Student: The target is the Co-chaperone DjlA N-terminal domain-containing protein from Marispirochaeta.

Target sequence: MRISQLDWEAKMFLAGCIKSAIMADGRFGDDELAELEELESDLPFRDFPAALEEFEAVVKDSESFWEMAEEIQKKDIQELILSILREISLREGFPDEHELELISDLERVWNFQ

Starting minibinder: MTQLEKVIINALRVAERLMKRVGMPREDALIIAALIIYIAPSDAKSGGKSGQKLKNIVPDPEVRERRRRENQ

Predicted complex (target, then binder):
């Protein structure tokens, strides 16, 4: 499964899951934010910023989050999202409890072990 | 090291792991890295309304457990 082949709802949910997983508490200085804005013009985002924006407009609480999770029914999409989240969870070493719980809950909702 | 540099290094580490462990094509792995870089600073603007609202949509274990039972 290629990332570019995901349907729009799968792109929304993938972006939303990544956002939910990497809720960093770090602070960015104004100079860093300006550097990031310039860098972003060269990054291969595709349509994911728009997908994330729509995810945030639709998903207002945990109930709507899990309703969207249940709409993702194709196993190859579910496996792709889980594979990405597992590798993200290891980006700084051991993941925190929130990231493990998110992954575990998605596995349960989608009937993975 | 700045927070931005840390985010970029971690995003590239994720892309490398996706390529090596999952067999993800380089183009796709770099899309994921770019998305991580895009998303990570959103909480750095936590004084904004968007940041606070997104924090409130983090999954609640009690709500998700009740909903999962209702769907079975």
């Amino acid at each position: 499964m290629r990332i570019s082949q995901l349907d729009w709802e799968a792109k929304m949910f993938l972006a939303g899951c990544i956002k939910s997983a990497i809720m960093a508490d770090g602070r960015f200085g104004d100079d860093e934010l300006a550097e990031l804005e310039e860098l972003e013009s060269d990054l291969p985002f595709r349509d994911f910023p728009a997908a994330l924006e729509e995810f945030e407009a639709v998903v207002k609480d945990s109930e709507s989050f899990w309703e969207m999770a249940e709409e993702i029914q194709k196993k190859d999409i579910q496996e792709l999202i889980l594979s990405i989240l597992r590798e993200i969870s290891l980006r700084e070493g051991f993941p925190d409890e929130h990231e493990l719980e998110l992954i575990s809950d998605l596995e349960r909702v989608w009937n993975f072990q | 090291m700045t927070q931005l540099e840390k985010v970029i290094i971690n995003a590239l580490r994720v892309a490398e792991r996706l390529m090596k462990r999952v067999g993800m094509p380089r183009e796709d792995a770099l899309i994921i890295a770019a998305l991580i870089i895009y998303i990570a600073p959103s909480d750095a603007k936590s004084g904004g309304k968007s940041g606070q609202k997104l924090k409130n949509i983090v999954p609640d274990p009690e709500v998700r457990e009740r909903r999962r039972r209702e769907n079975q």

Tutor: However plausible, the structures and binding effects here are all computed, not measured.

Student: Does changing the binder's L to F at position 18 and R to P at position 67 help or hurt?

Tutor: It is predicted to hurt badly. F18 meets target I84 and E87 as the leucine does, but P67 gives up arginine's contact with target W66 and salt bridge to E70. The binder also shifts, losing hydrogen bonds to target E32. Proline may disrupt helix 4, though either substitution could be responsible.

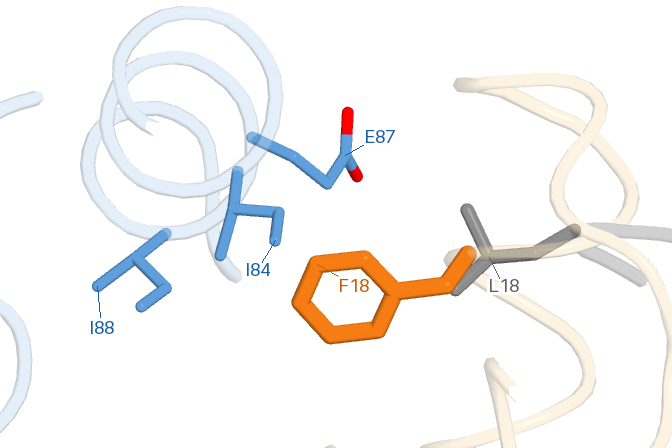
L to F at position 18 near target I84, E87 and I88, with the old side chain gray and overlaid on the new pose, the new one orange and target residues blue. Only one of the repeated predictions is pictured each time, with dashes for its possible hydrogen bonds; the discussion ignores those that don't recur across predictions.

Student: How would the binder fare with L to E at position 4, M to L at 24 and V to T at 58?

Tutor: Likely worse than the working design, still the starting sequence. L4 rests against target F28, E35 and L36, while E4 holds none of them, plausibly because a carboxylate suits neither greasy nor acidic neighbors. L24 trades target I84 for I3, and T58 loses target M23.

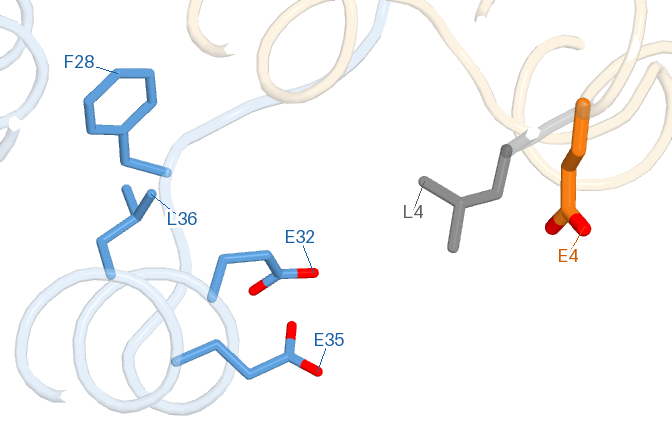
L to E at position 4, with target F28, E32, E35 and L36.

Student: Do T to S at position 2 and I to T at 31 enhance affinity?

Tutor: No, predicted affinity is diminished. S2 loses threonine's hydrogen bond to target E32. I31 lies against target I3, R46 and F48; in a shifted pose, T31 keeps F48 but otherwise meets L43 and F45. A smaller, polar residue may fill this largely hydrophobic patch less well.

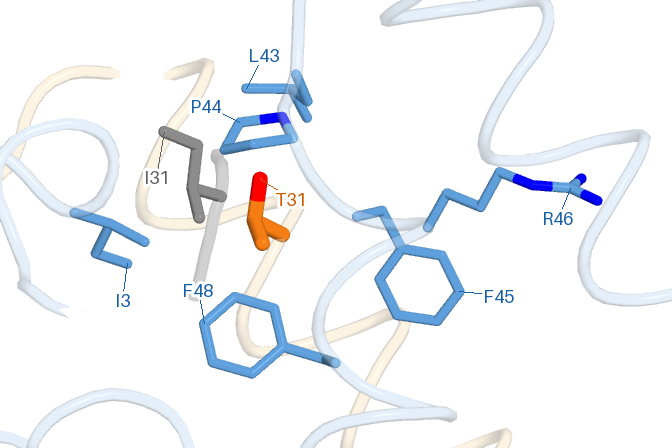
I to T at position 31, with target I3, L43, F45, R46 and F48.

Student: Would you expect R to F at position 17, R to N at 21 and A to W at 40 to help engagement?

Tutor: No, they should hinder it. Both helix 1 arginines form salt bridges with target E87. F17 and N21 still touch it, N21 with a hydrogen bond, but neither offers a charge. W40 reaches target I22 and R91, more than alanine manages, yet that apparently does not compensate.

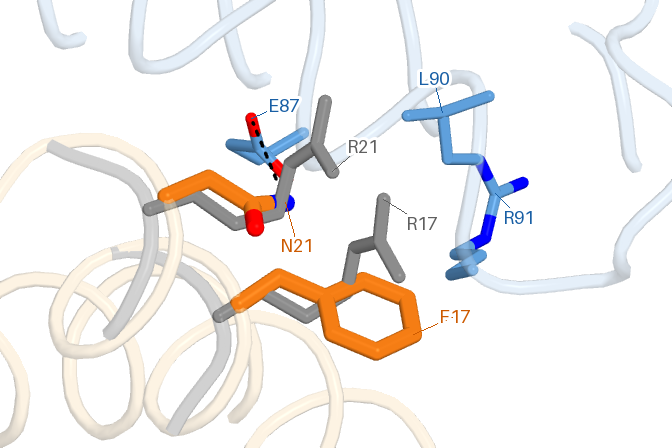
R to F at position 17 and R to N at 21, with target E87, L90 and R91.

Student: Are L to H at position 18, I to Y at 57 and P to W at 59 likely to make the binder stickier?

Tutor: No, likely less sticky. H18 puts a polar ring against target I84, and binder R17 loses its salt bridge. Y57 loses target V59 but gains a backbone hydrogen bond to S62, while W59 moves from target F65 and W66 to H98, E101 and L102. No single cause stands out.

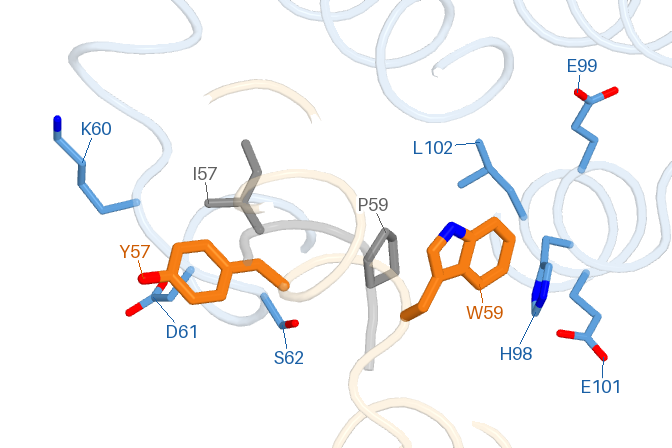
I to Y at position 57 and P to W at 59, with target K60, D61, S62, H98, E101 and L102.

Student: Is it worth making R to I at position 13, L to N at 18 and N to G at 71?

Tutor: Probably not; binding is predicted to fall. I13 cannot make arginine's hydrogen bond to the backbone of target R91. N18 loses target I84, suggesting that this spot prefers a hydrophobic side chain. Position 71 stays clear of the target either way.

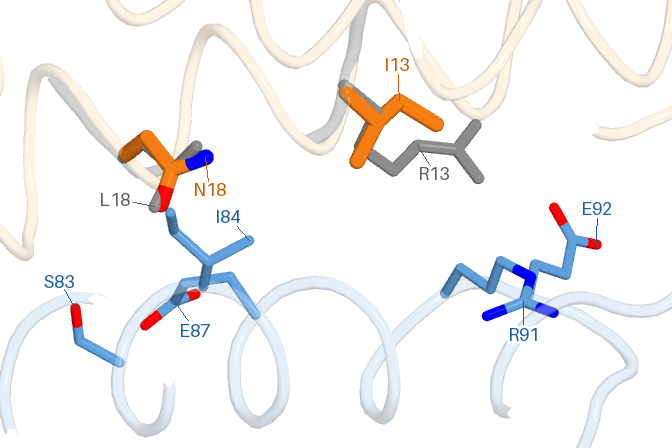
L to N at position 18 and R to I at 13, with target I84, E87 and R91.

Student: Do P to A at position 41 and P to F at 59 help or hurt?

Tutor: They help in the prediction, and this becomes the working design. A41 keeps target L36, loses F28 and removes a proline from helix 2, which may steady it. Loop residue F59 leaves target F65 and W66 for H98 and L102, good partners for an aromatic ring. W59 reaches those too in a losing variant, so that contact alone guarantees nothing.

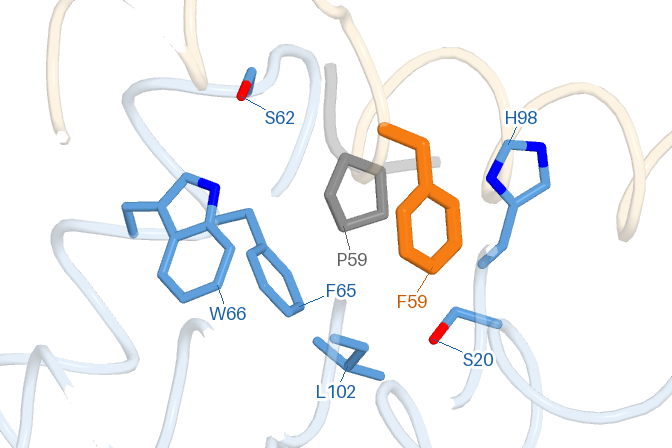
P to F at position 59, with target F65, W66, H98 and L102.

Student: How would the binder fare with R to G at position 17 and Y to H at 38?

Tutor: Likely on par with the working design, which stays. G17 gives up the salt bridge and hydrogen bond to target E87, so these seem dispensable here. H38 keeps target P49, trades L43 for F45 and hydrogen-bonds to E40, which might offset the loss.

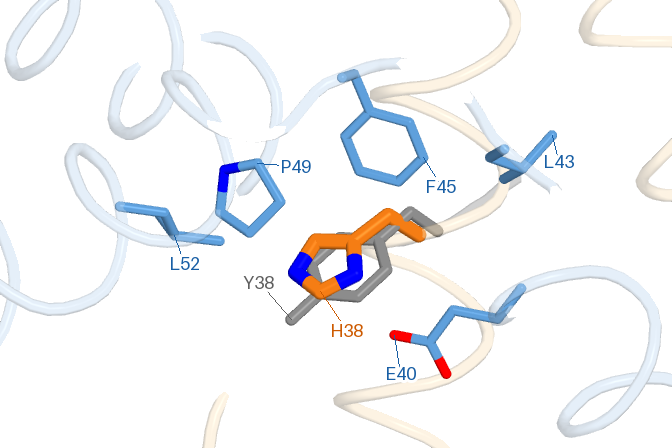
Y to H at position 38, with target E40, L43, F45 and P49.

Student: Do R to Q at position 68 and N to S at 71 enhance affinity?

Tutor: No, predicted affinity is comparable, so neither is kept. R68 pairs with target D105 but also sits near the positive R108. Q68 removes both attraction and repulsion, which may cancel. S71 only grazes target R108.

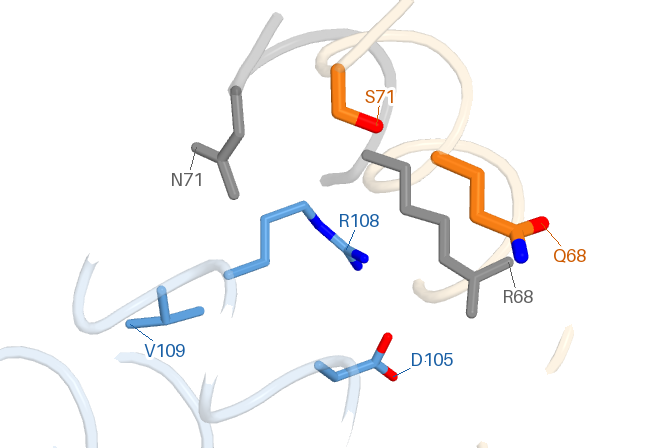
R to Q at position 68 and N to S at 71, with target D105 and R108.

Student: Would you expect R to I at position 17, K to L at 45 and S to R at 50 to help engagement?

Tutor: No, they should hinder it. I17 loses the salt bridge to target E87, L45 loses lysine's bridges to target E37 and E40, and R50 loses serine's hydrogen bond to target K19. Since glycine is tolerated at 17 in another variant, the latter two may matter more.

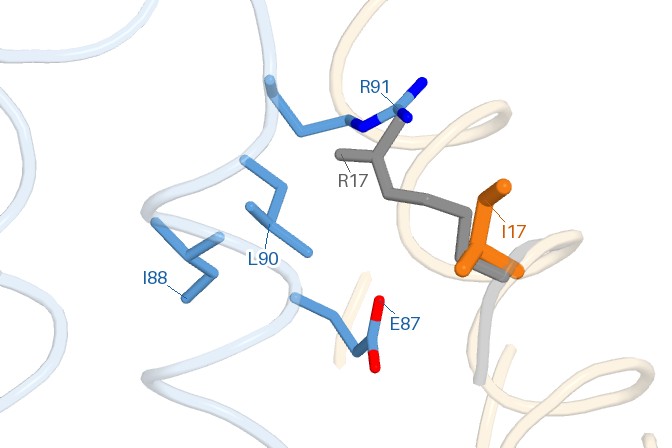
R to I at position 17, with target E87 and L90.

Student: Are N to Q at position 10 and M to I at 24 likely to make the binder stickier?

Tutor: No, binding is likely unchanged, and the working design stands. The longer Q10 leaves target R91 for F94 and a hydrogen bond to the backbone of E92. I24 trades target I84 for L80. These look like even exchanges.

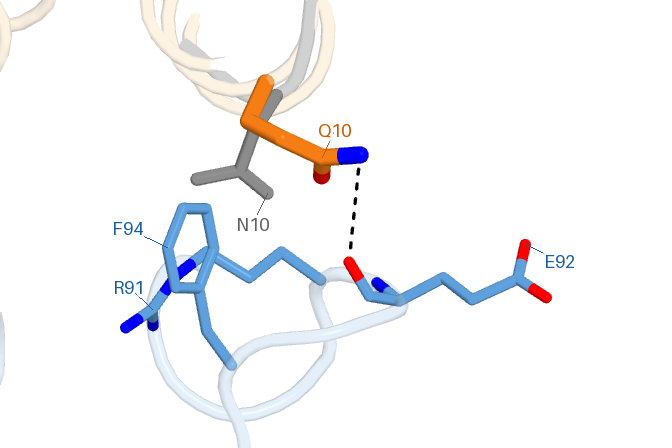
N to Q at position 10, with target R91, E92 and F94.

Student: Is it worth making R to P at position 21, Y to L at 38 and I to A at 39?

Tutor: Not for binding; no change is expected, so they are dropped. P21 loses the bridge to target E87, and A39 keeps target I18 and K19 but no longer reaches I22. L38 leaves target E40 and L43 to nestle among F45, F48, P49 and L52, a hydrophobic fit that may balance those losses.

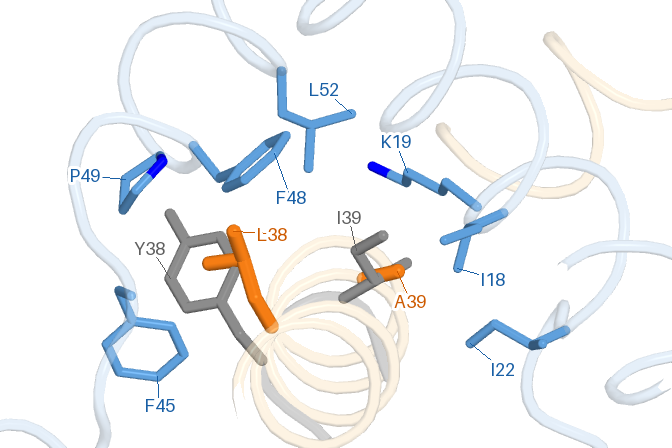
Y to L at position 38 and I to A at 39, with target I18, K19, I22, F45, F48, P49 and L52.

Student: Do L to F at position 54 and V to F at 58 help or hurt?

Tutor: They are predicted to hurt. F54 meets the same target K19, S20 and F55 as leucine. F58 keeps target F65 but loses S20, and binder K55 loses its hydrogen bond to that serine's backbone. Two rings may be too bulky for helix 3 to settle closely.

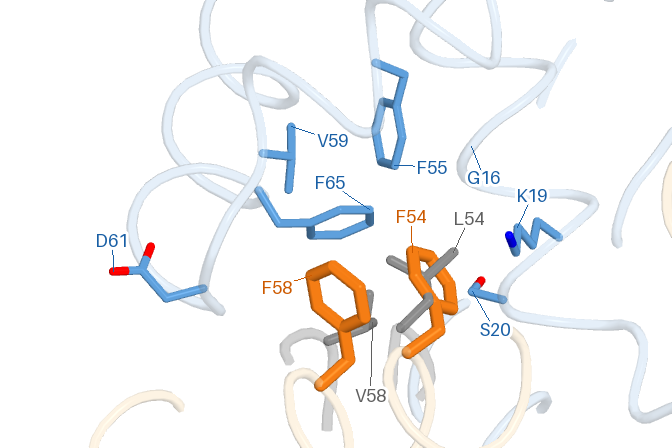
L to F at position 54 and V to F at 58, with target K19, S20, F55 and F65.

Student: How would the binder fare with A to H at position 40, A to Y at 41 and R to N at 64?

Tutor: Likely better, and this becomes the working design. H40 reaches target I22 and A24, where alanine has no lasting contact. Y41 extends from target L36 to E37 and E40. N64 exchanges salt bridges with target E101 and D105 for a hydrogen bond to W66. The rings plausibly fill unused space beside helix 2, but the three substitutions cannot be credited separately.

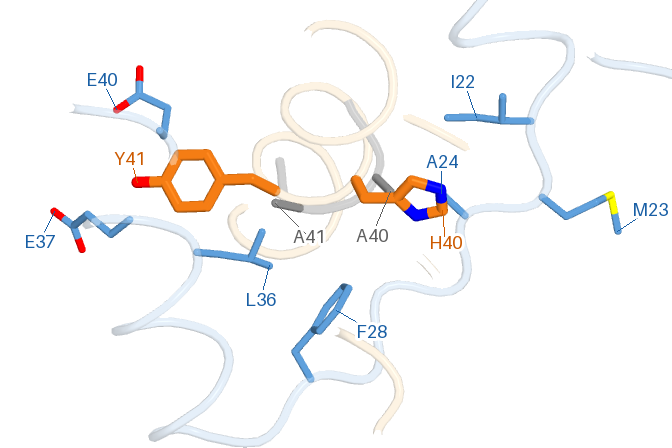
A to Y at position 41 and A to H at 40, with target I22, A24, L36, E37 and E40.

Student: Do L to R at position 18 and Y to H at 41 enhance affinity?

Tutor: No, predicted affinity is diminished. H41 keeps tyrosine's partners and adds a hydrogen bond to target E40. R18 hydrogen-bonds to target S83 and still touches I84, but it loses contact with E87, as do binder R21 and V22 in their close packing. Replacing leucine may disturb that cluster, though no variant tests it alone.

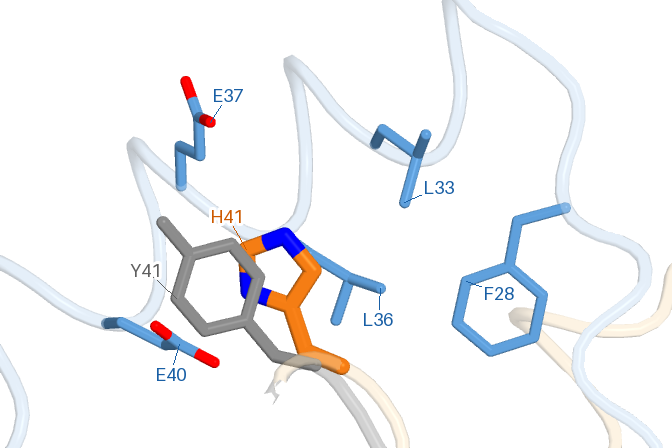
Y to H at position 41, with target L36, E37 and E40.

Student: Would you expect N to V at position 64, R to H at 66 and R to W at 67 to help engagement?

Tutor: No, they should hinder it. V64 loses the hydrogen bond to target W66, and H66 the salt bridge to target E63. W67 lies against target W66, E70 and V109 but cannot pair with E70's charge. Helix 4 seems to benefit from polar partners for this acidic surface.

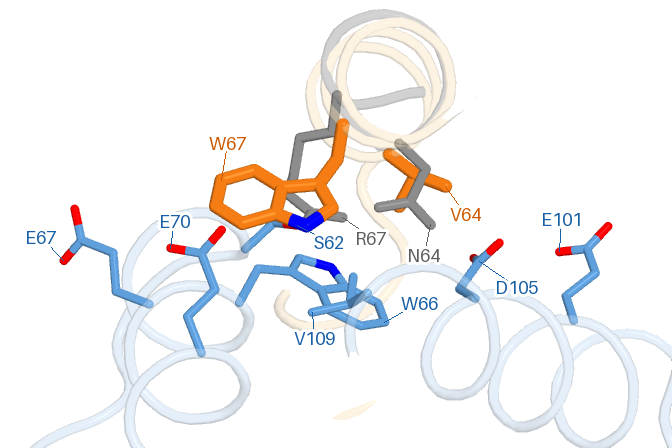
R to W at position 67 and N to V at 64, with target W66, E70, D105 and V109.

Student: Are Y to W at position 41 and F to Y at 59 likely to make the binder stickier?

Tutor: No, binding is likely unchanged, so the working design stays. W41 covers the same target residues as tyrosine. Y59 keeps phenylalanine's contacts and adds hydrogen bonds to the backbones of target S20 and H98, but binder Y38 and H40 lose some contacts, perhaps cancelling any gain.

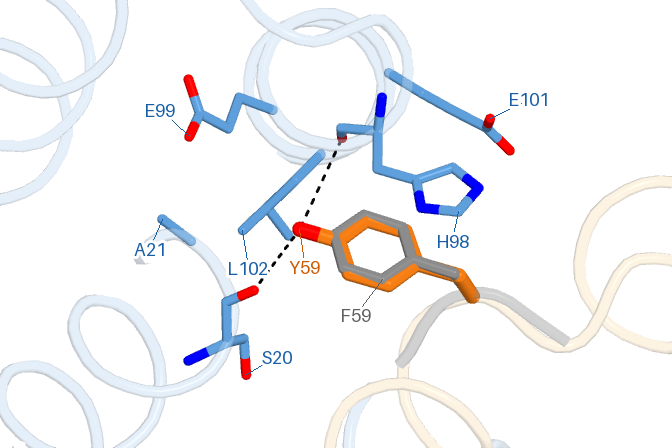
F to Y at position 59, with target S20, H98 and L102.

Student: Which design is best overall?

Tutor: The one carrying H40, Y41, F59 and N64. It is predicted to bind far better than the start, with a confidently modelled interface.

Final sequence: MTQLEKVIINALRVAERLMKRVGMPREDALIIAALIIYIHYSDAKSGGKSGQKLKNIVFDPEVNERRRRENQ

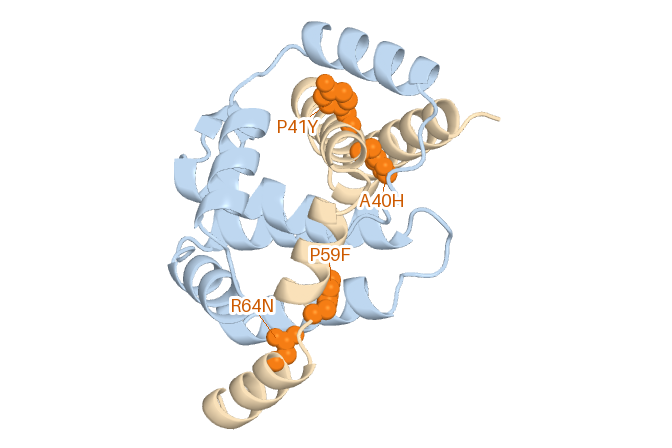
The final complex, with the target pale blue, the binder pale orange and side chains that differ from the start as orange spheres.

Student: What does this target want from a binder?

Tutor: The predictions favor hydrophobic anchors: binder L4 against target F28 and L36, L18 against I84, and I31 and L35 against F48. They favor rings at binder positions 40, 41 and 59, facing target I22, L36 and H98 respectively, and polar partners in helix 4, with N64 meeting target W66 and R66 and R67 pairing with E63 and E70. Binder positions 10, 38 and 68 look more forgiving, and either arginine facing target E87 can go in some combinations.

They disfavor polar residues at 4, 18 and 31, paired bulky rings at 54 and 58, proline at 67, and stripping several salt bridges at once. Because every variant combines substitutions, each single-position preference remains an inference.